The starting design is an 80-residue minibinder that lays its first helix and part of its sheet against a helix of the target, a JAB domain-containing protein from Pseudomonadota. All structures and binding effects here are computed rather than measured, so they may be mistaken.

Target sequence: MQFMSSWATEDRRVLLNFSDDVLETFRQYIQSEDFESEAGGILLGTIHGNNMLITATTIPTVWDKRSRYFFERLPFGHDAIALAHWMASQGTVRYLGEWHTHPEDYPNPSGLDRSEWNHLSLKRQDKRPMLAVIVGRKNLYVNLVPGSGPGLVMIPVK

Starting binder: MRQVAKAKVDKSDRPVTVYTKKSDDGKEPQGIIELPLEMLKNLDDFLRTLVESLESLGIKILDVEVEIEDNIYIKILVER

Here is the predicted structure of the unmutated complex.
Amino acid sequence: MQFMSSWATEDRRVLLNFSDDVLETFRQYIQSEDFESEAGGILLGTIHGNNMLITATTIPTVWDKRSRYFFERLPFGHDAIALAHWMASQGTVRYLGEWHTHPEDYPNPSGLDRSEWNHLSLKRQDKRPMLAVIVGRKNLYVNLVPGSGPGLVMIPVK
Amino acid sequence: MRQVAKAKVDKSDRPVTVYTKKSDDGKEPQGIIELPLEMLKNLDDFLRTLVESLESLGIKILDVEVEIEDNIYIKILVER
Repeated sequence: MQFMSSWATEDRRVLLNFSDDVLETFRQYIQSEDFESEAGGILLGTIHGNNMLITATTIPTVWDKRSRYFFERLPFGHDAIALAHWMASQGTVRYLGEWHTHPEDYPNPSGLDRSEWNHLSLKRQDKRPMLAVIVGRKNLYVNLVPGSGPGLVMIPVK
Repeated sequence: MRQVAKAKVDKSDRPVTVYTKKSDDGKEPQGIIELPLEMLKNLDDFLRTLVESLESLGIKILDVEVEIEDNIYIKILVER
């Protein structure tokens, strides 16, 4: 079991679960080699009070900007897929956050990652915190980013 | 009159609006998607991705119409 499926904030007030399909997508895009480009996409799922179930992701499109240390998601194809999920679920499956990879075993966010997350979180119309995931070779970094202020790092739970 | 599917992709500066209204012939409600005009250069790829995603999710699409005014309006008729 390379990645844990269940996560929580330290106070256990926010619970998060990644479906097996989502974890498999993360594994497929692990940045294993030094020359591989970063991958990324959006996280889709359902909200249950303060808790989230991530049931789908998007994956890189030909329009995204990618390099070994850089991934910039352009909204084009990702928005179309998110819209399709939202329509098909009658509004219950929605955008919940972003994911991308780092070529590290135990990833930590860069200053650019934090800047981008704050920017995206401030633009949310529903005022919900944004889920931010970095996929490393051996672990995930899972952050819950409010519109302002520092994020809340989530920890794996059983 | 109700909107059945108003998408809120609440990130970034590209809102996408989906409406459902009764078609002129009284068939199943349509979804209406509103895109800014700068998406014209990517419209074919956006539509292909949207249609393919809806079909993979089990939605049967009966018709797709595009109207270009101040924005791009995509009308989708589905079978329920």

The binder's Phe46, Thr49, Leu50, Leu54 and Leu57 follow a mostly nonpolar stretch of the target from Phe76 to Ala88, while its strands reach target Leu83, Trp86 and Met87. Each design mutates the best binder so far, which I call the baseline.

## Design 1: Leu57Ile

Leu57, at the end of the binder's first helix, rests against target Ala84, His85 and Ala88. With isoleucine there, the design scores far below the baseline and has no reliable binding pose. Isoleucine branches next to the backbone, which may suit both the helix and this shallow surface poorly.

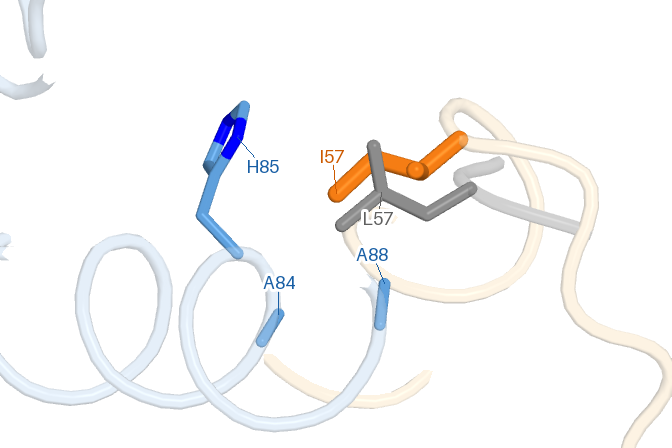
Leu57Ile, with the old side chain in gray, the new one in orange, and target Ala84, His85 and Ala88 in blue. Dashes in these pictures mark polar contacts in a single prediction; a bond that most other predictions lack is treated as absent in the text.

## Design 2: Leu50Val + Leu54Val

These two helix leucines together cover target Leu83, Ala84 and Met87. Shortening both is expected to hurt badly. No dependable complex emerges, plausibly because valine has less reach and favors helices less, though the two mutations cannot be separated.

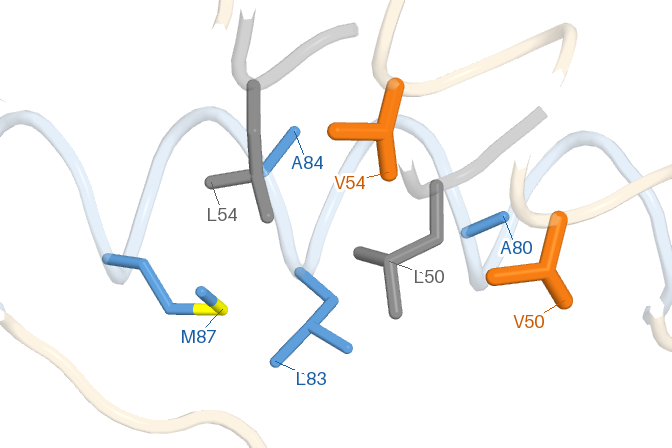
Leu50Val + Leu54Val beside target Ala80, Leu83, Ala84 and Met87.

## Design 3: Asp45Glu + Phe46Lys

Early in the same helix, Asp45 touches target Trp63, and Phe46 meets target Phe76, Asp79 and Ala80. This variant is expected to be a much weaker binder, and its placement is uncertain. A charge in place of a packed ring seems the likelier cause, but Glu45 may contribute.

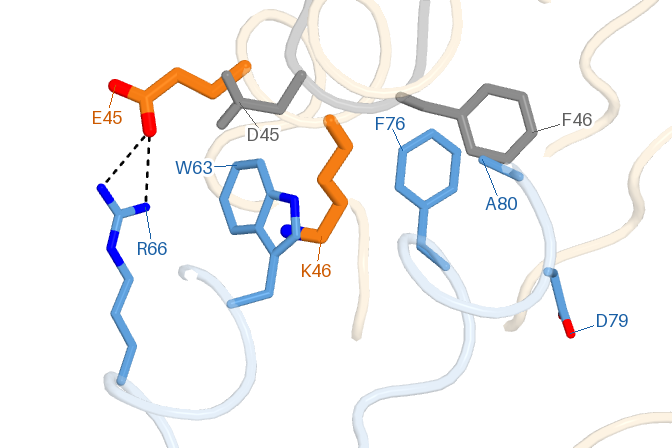
Asp45Glu + Phe46Lys near target Trp63, Phe76, Asp79 and Ala80.

## Design 4: Leu50Phe

Leu50 sits mid-helix on target Leu83 and Ala84. Phenylalanine scores about level with the baseline and is not kept. The ring holds both contacts and adds target Met87 as the binder shifts, so the extra bulk seems to be accommodated without benefit.

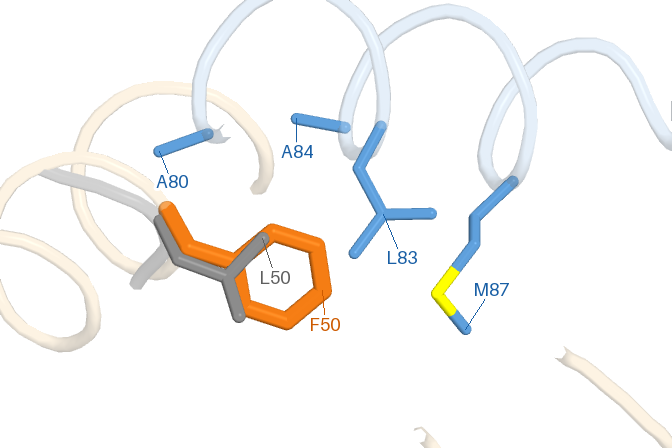
Leu50Phe among target Ala80, Leu83, Ala84 and Met87.

## Design 5: Ala7Ile + Arg14Glu

Ala7, on the first strand, contacts target Trp86, while loop residue Arg14 grazes target Asp79. The pair is expected to make little difference, and the baseline stays. Ile7 still meets target Trp86, and Glu14 has no lasting partner. In a shifted pose, binder Lys8 packs against target Lys123 and binder Asp13 forms a salt bridge to it, for no net gain.

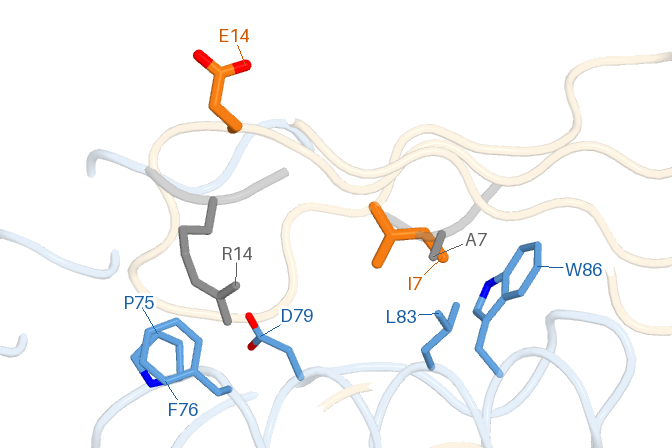
Ala7Ile + Arg14Glu with target Pro75, Asp79 and Trp86.

## Design 6: Arg14Ile

Here Arg14, at the edge of target Asp79, changes alone. The design scores above the baseline, so Ile14 is carried forward. The binder shifts, and the isoleucine only brushes target Pro75 and Asp79. Such light contacts do not explain the gain, though a branched residue might influence the loop's shape.

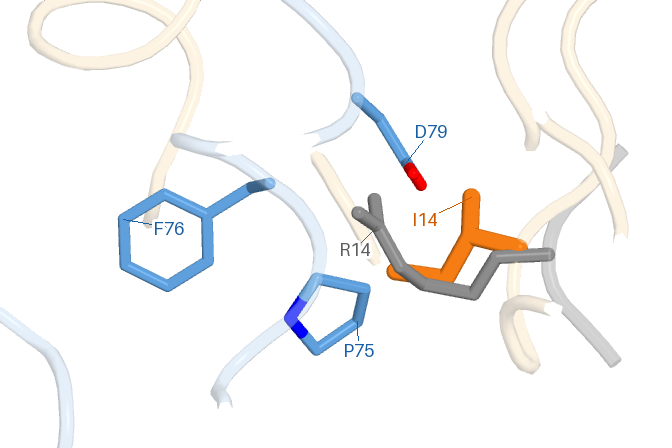
Arg14Ile beside target Pro75, Phe76 and Asp79.

## Design 7: Leu50Met

Methionine replaces the helix leucine that spans target Leu83 and Ala84. The result is expected to be a weaker binder. Met50 retains only target Leu83, and binder Val16 loses its contact with that residue. Leucine and phenylalanine both reach target Ala84, so covering that alanine may matter.

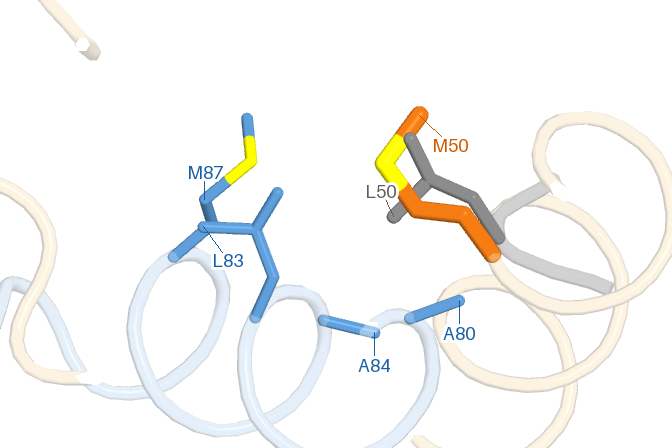
Leu50Met facing target Ala80, Leu83, Ala84 and Met87.

## Design 8: Val9His + Asn42Val

Both positions lie in loops, Val9 against target Asp79 and Ala82, and Asn42 against target Phe76. Together the mutations score far below the baseline, leaving no trustworthy pose. Histidine could crowd the target helix, or valine could distort the approach to the binder's own helix.

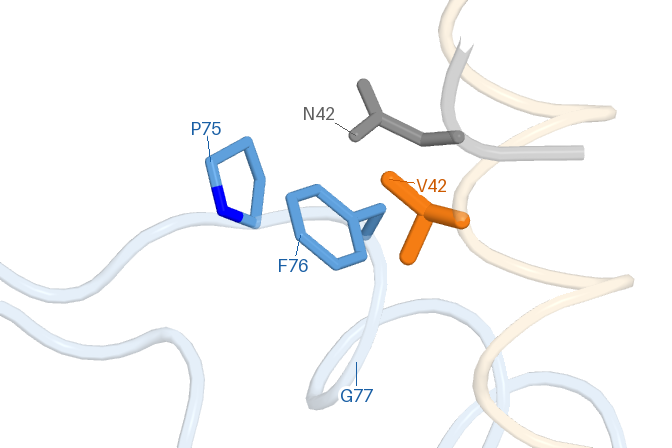
Asn42Val, laid onto the earlier design's pose, near target Pro75, Phe76 and Gly77.

## Design 9: Asn42Leu

Only Asn42, the neighbor of target Phe76, changes this time. Leucine is expected to hurt severely, and the binder cannot be placed with confidence. A nonpolar residue beside an aromatic ring looks reasonable, but asparagine often supports turns and helix starts. Losing such a role would fit the valine variant too.

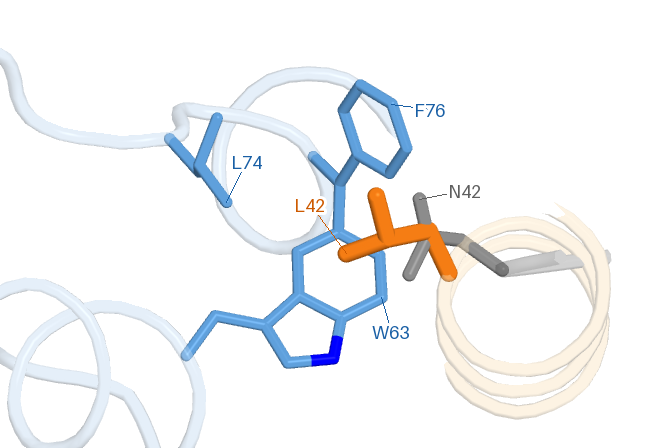
Asn42Leu with target Trp63, Leu74 and Phe76.

## Design 10: Arg48Asn + Leu50Arg

On the binder helix, Arg48 has no consistent partner, whereas Leu50 lies over target Leu83 and Ala84. This design is expected to be a far weaker binder and lacks a settled pose. Burying arginine in a nonpolar patch is the probable cost, although asparagine may also destabilize the helix.

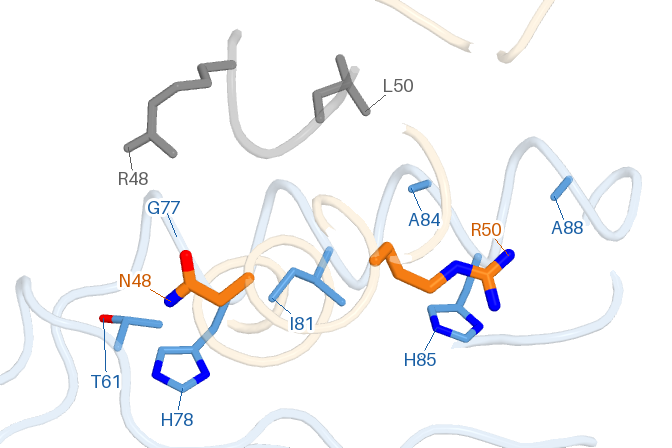
Arg48Asn + Leu50Arg, laid onto the earlier design's pose, near target Gly77, Ile81 and Ala84.

## Design 11: Asp10Tyr + Thr49Phe

Loop residue Asp10 just reaches target Gln125, and helix residue Thr49 fits against target Ala80 and Ile81. With both rings added, the design scores far below the baseline. No reliable pose shows why. Phenylalanine may be too large where the helices meet, but this pair alone cannot establish that.

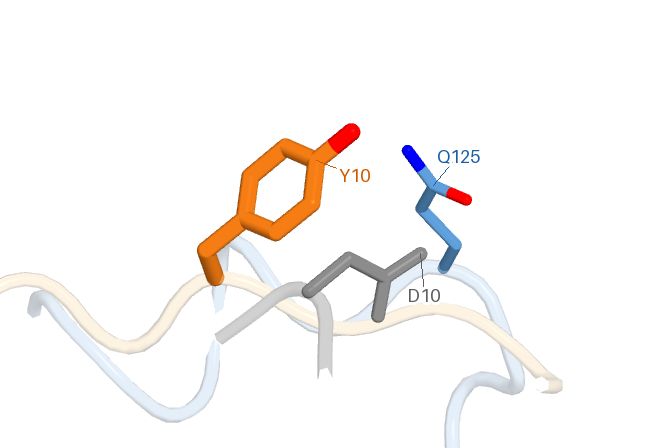
Asp10Tyr, laid onto the earlier design's pose, beside target Gln125.

## Design 12: Gly31Tyr + Ile59Val

Gly31, on the third strand, makes no regular contact, and Ile59, just past the helix, touches target Ala88. The combination is expected to be a much stronger binder and becomes the baseline. Tyr31 now lies against target Met87 and Val59 keeps target Ala88, while binder Val16 leaves target Leu83. Aromatic rings pack well with methionine, making tyrosine the likelier contributor, though neither mutation is tested alone.

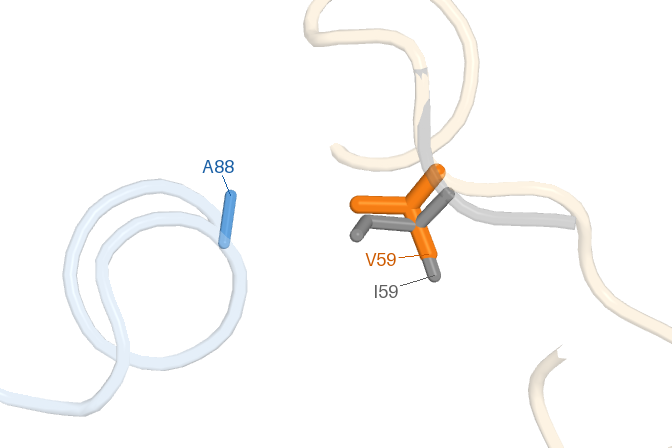
Ile59Val next to target Ala88.

## Design 13: Lys8Gln + Val16Met

Lys8, on the first strand, now contacts target Arg94 and shares a backbone hydrogen bond with target Tyr95. Loop residue Val16 touches target Trp86. Changing both is expected to be roughly neutral, so neither mutation is kept.

Gln8 only skims its former partners, Met16 meets target Leu83, and binder Asp10 gains a salt bridge to target Arg124. Binder Val9, however, loses target Ala82 and Leu83, so gains and losses may cancel.

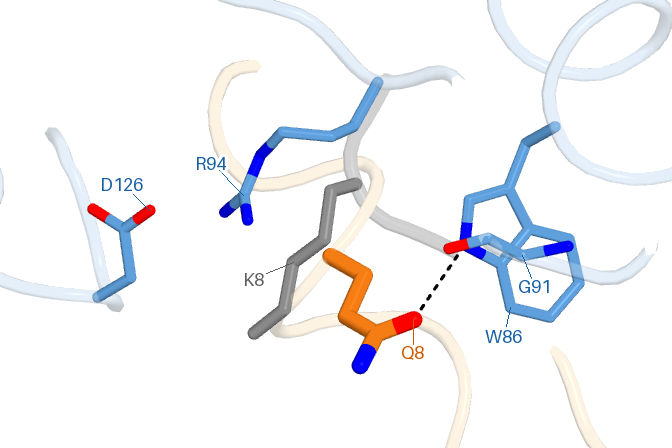
Lys8Gln near target Trp86, Gly91, Arg94 and Asp126.

## Design 14: Leu54Glu

From the binder helix, Leu54 covers target Ala84 and Met87. Glutamate is expected to hurt greatly, and no convincing pose remains. Neither target side chain can pair with a carboxylate, so the charge would probably shed its water without compensation.

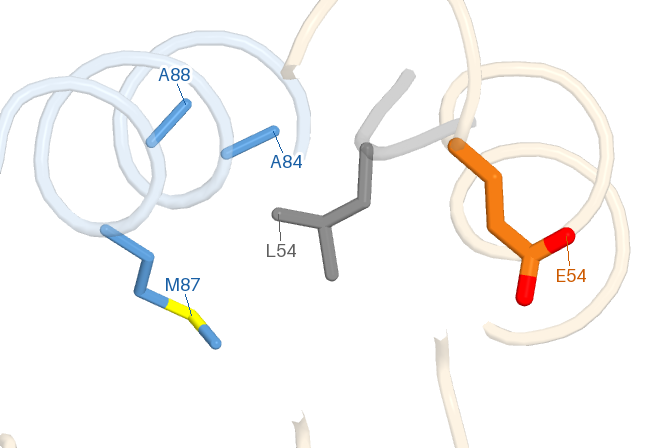
Leu54Glu, laid onto the earlier design's pose, against target Ala84, Met87 and Ala88.

## Design 15: Lys11Leu

Lys11, in the loop after the first strand, leans on target Leu120 and Arg124. Leucine scores above the baseline and is carried forward. It occupies a different site, on target Asp79, Ala82 and Leu83. Binder Val9 trades target Ala82 for Trp86, and binder Asp10 gains a hydrogen bond to the backbone of target Gln125. The loop appears to rearrange so that leucine extends the nonpolar interface.

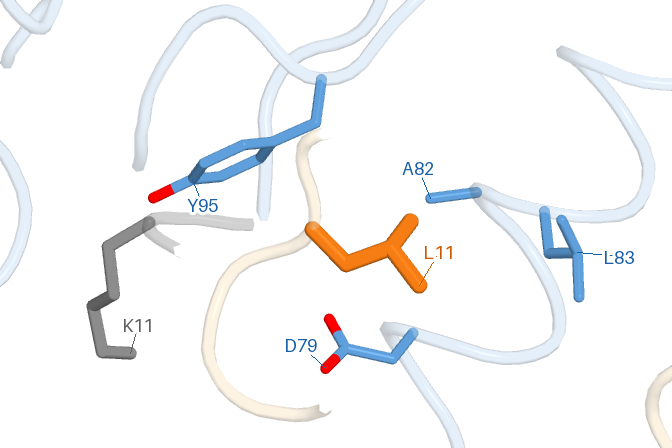
Lys11Leu, with the old binder laid onto the new pose, among target Asp79, Ala82, Leu83 and Tyr95.

## Design 16: Asp10Tyr

In this baseline, Asp10 touches target Arg124 and hydrogen bonds to the backbones of target Gln125 and Asp126, close to the latter's negative charge. Tyrosine scores about the same and is not adopted. It packs against target Gln125 and Asp126, perhaps trading hydrogen bonds for less repulsion. This points toward Thr49Phe as the problem in design 11, although the baseline has since changed.

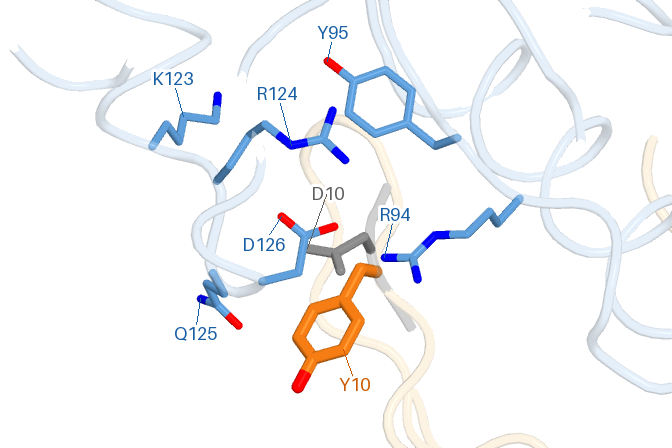
Asp10Tyr alongside target Arg124, Gln125 and Asp126.

## Design 17: Phe46Leu

Phe46 now reaches from the helix to target Phe76, Ala80 and Leu83. Leucine is expected to leave binding essentially unchanged, and the baseline stands. Leu46 holds only target Phe76, and binder Leu11 loses target Leu83. A nonpolar contact with target Phe76 may be enough here, with or without a ring.

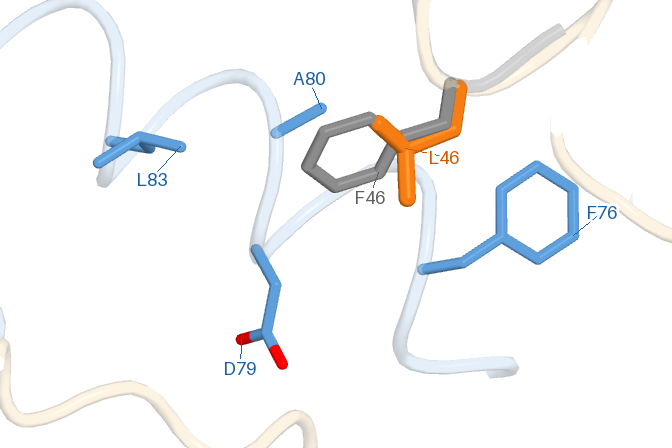
Phe46Leu beside target Phe76, Asp79, Ala80 and Leu83.

## Design 18: Lys8Asp + Leu11Glu

Strand residue Lys8 lightly touches target Gln125, while loop residue Leu11 sits on target Asp79, Ala82 and Leu83. The doubly acidic variant scores far below the baseline. Asp8 lies near the like charge of target Asp126, Glu11 moves to target Tyr95, and binder Asp10 loses its hydrogen bonds to the target backbone. Repulsion and lost packing could both contribute.

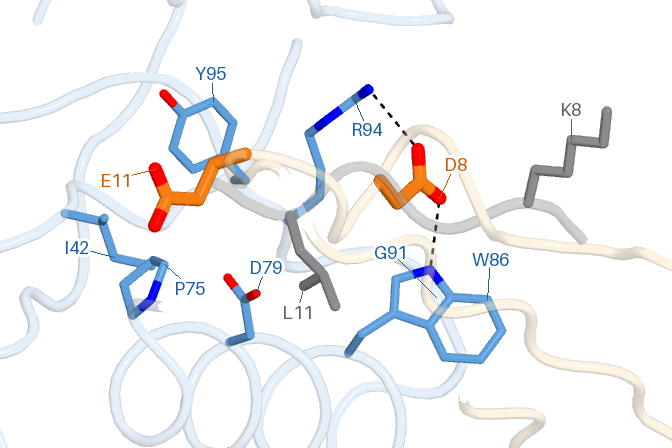
Lys8Asp + Leu11Glu with target Asp79, Trp86, Arg94 and Tyr95.

## Design 19: Ser12Glu

Loop residue Ser12 hydrogen bonds to target Arg73 and Asp79 and touches target Tyr95. Glutamate is expected neither to help nor to hurt appreciably, so serine stays. Glu12 keeps the backbone hydrogen bond to target Asp79 and forms a salt bridge with target Arg73. It also approaches the negative charges of target Asp79 and Glu98, which may offset that attraction.

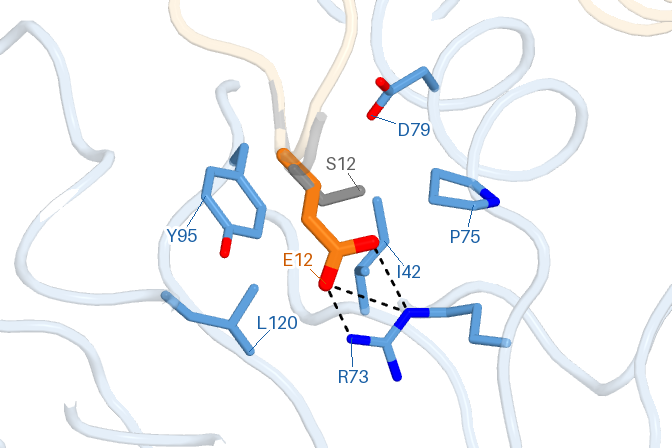
Ser12Glu among target Arg73, Asp79, Tyr95 and Leu120.

## What the predictions favor

The best overall is design 15, which carries Lys11Leu + Arg14Ile + Gly31Tyr + Ile59Val and is expected to be a much stronger binder than the start.

Final binder: MRQVAKAKVDLSDIPVTVYTKKSDDGKEPQYIIELPLEMLKNLDDFLRTLVESLESLGVKILDVEVEIEDNIYIKILVER

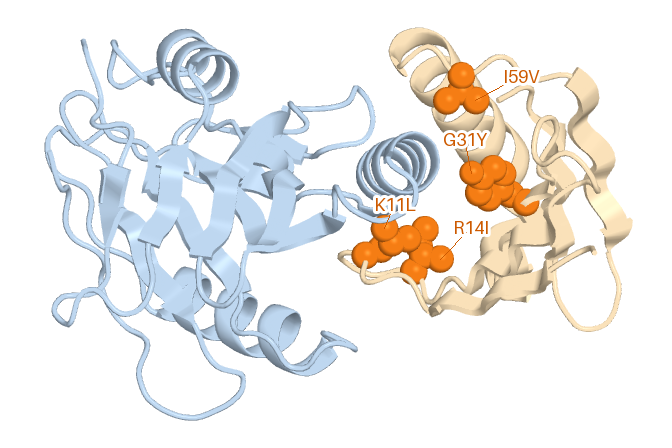
The final complex, with the target in pale blue, the binder in pale orange, and side chains that differ from the start as orange spheres.

The predictions favor a well-fitted nonpolar face along the target helix from Phe76 to Ala88. On the binder, that means leucine at 54 and 57, leucine or phenylalanine at 46 and 50, probably a small residue such as threonine at 49, and asparagine retained at 42. They also favor widening that face, with Leu11 on target Leu83 and with Tyr31, tested only alongside Val59, on target Met87.

The binder loop supplies the polar contacts. Ser12 bonds to target Arg73, the backbone of binder residues 12 to 14 engages target Asp79, and binder Asp13 pairs with target Lys123. Isoleucine is preferred over arginine at 14, while position 10 tolerates tyrosine and 12 tolerates glutamate.

The clearest things to avoid in the binder are glutamate at 54, isoleucine at 57, leucine at 42 and, less severely, methionine at 50. Paired mutations also argue against charges at 46 or 50, a ring at 49, valines at 50 and 54, and acids at 8 and 11. Across the central patch, side-chain shape appears to matter alongside hydrophobicity.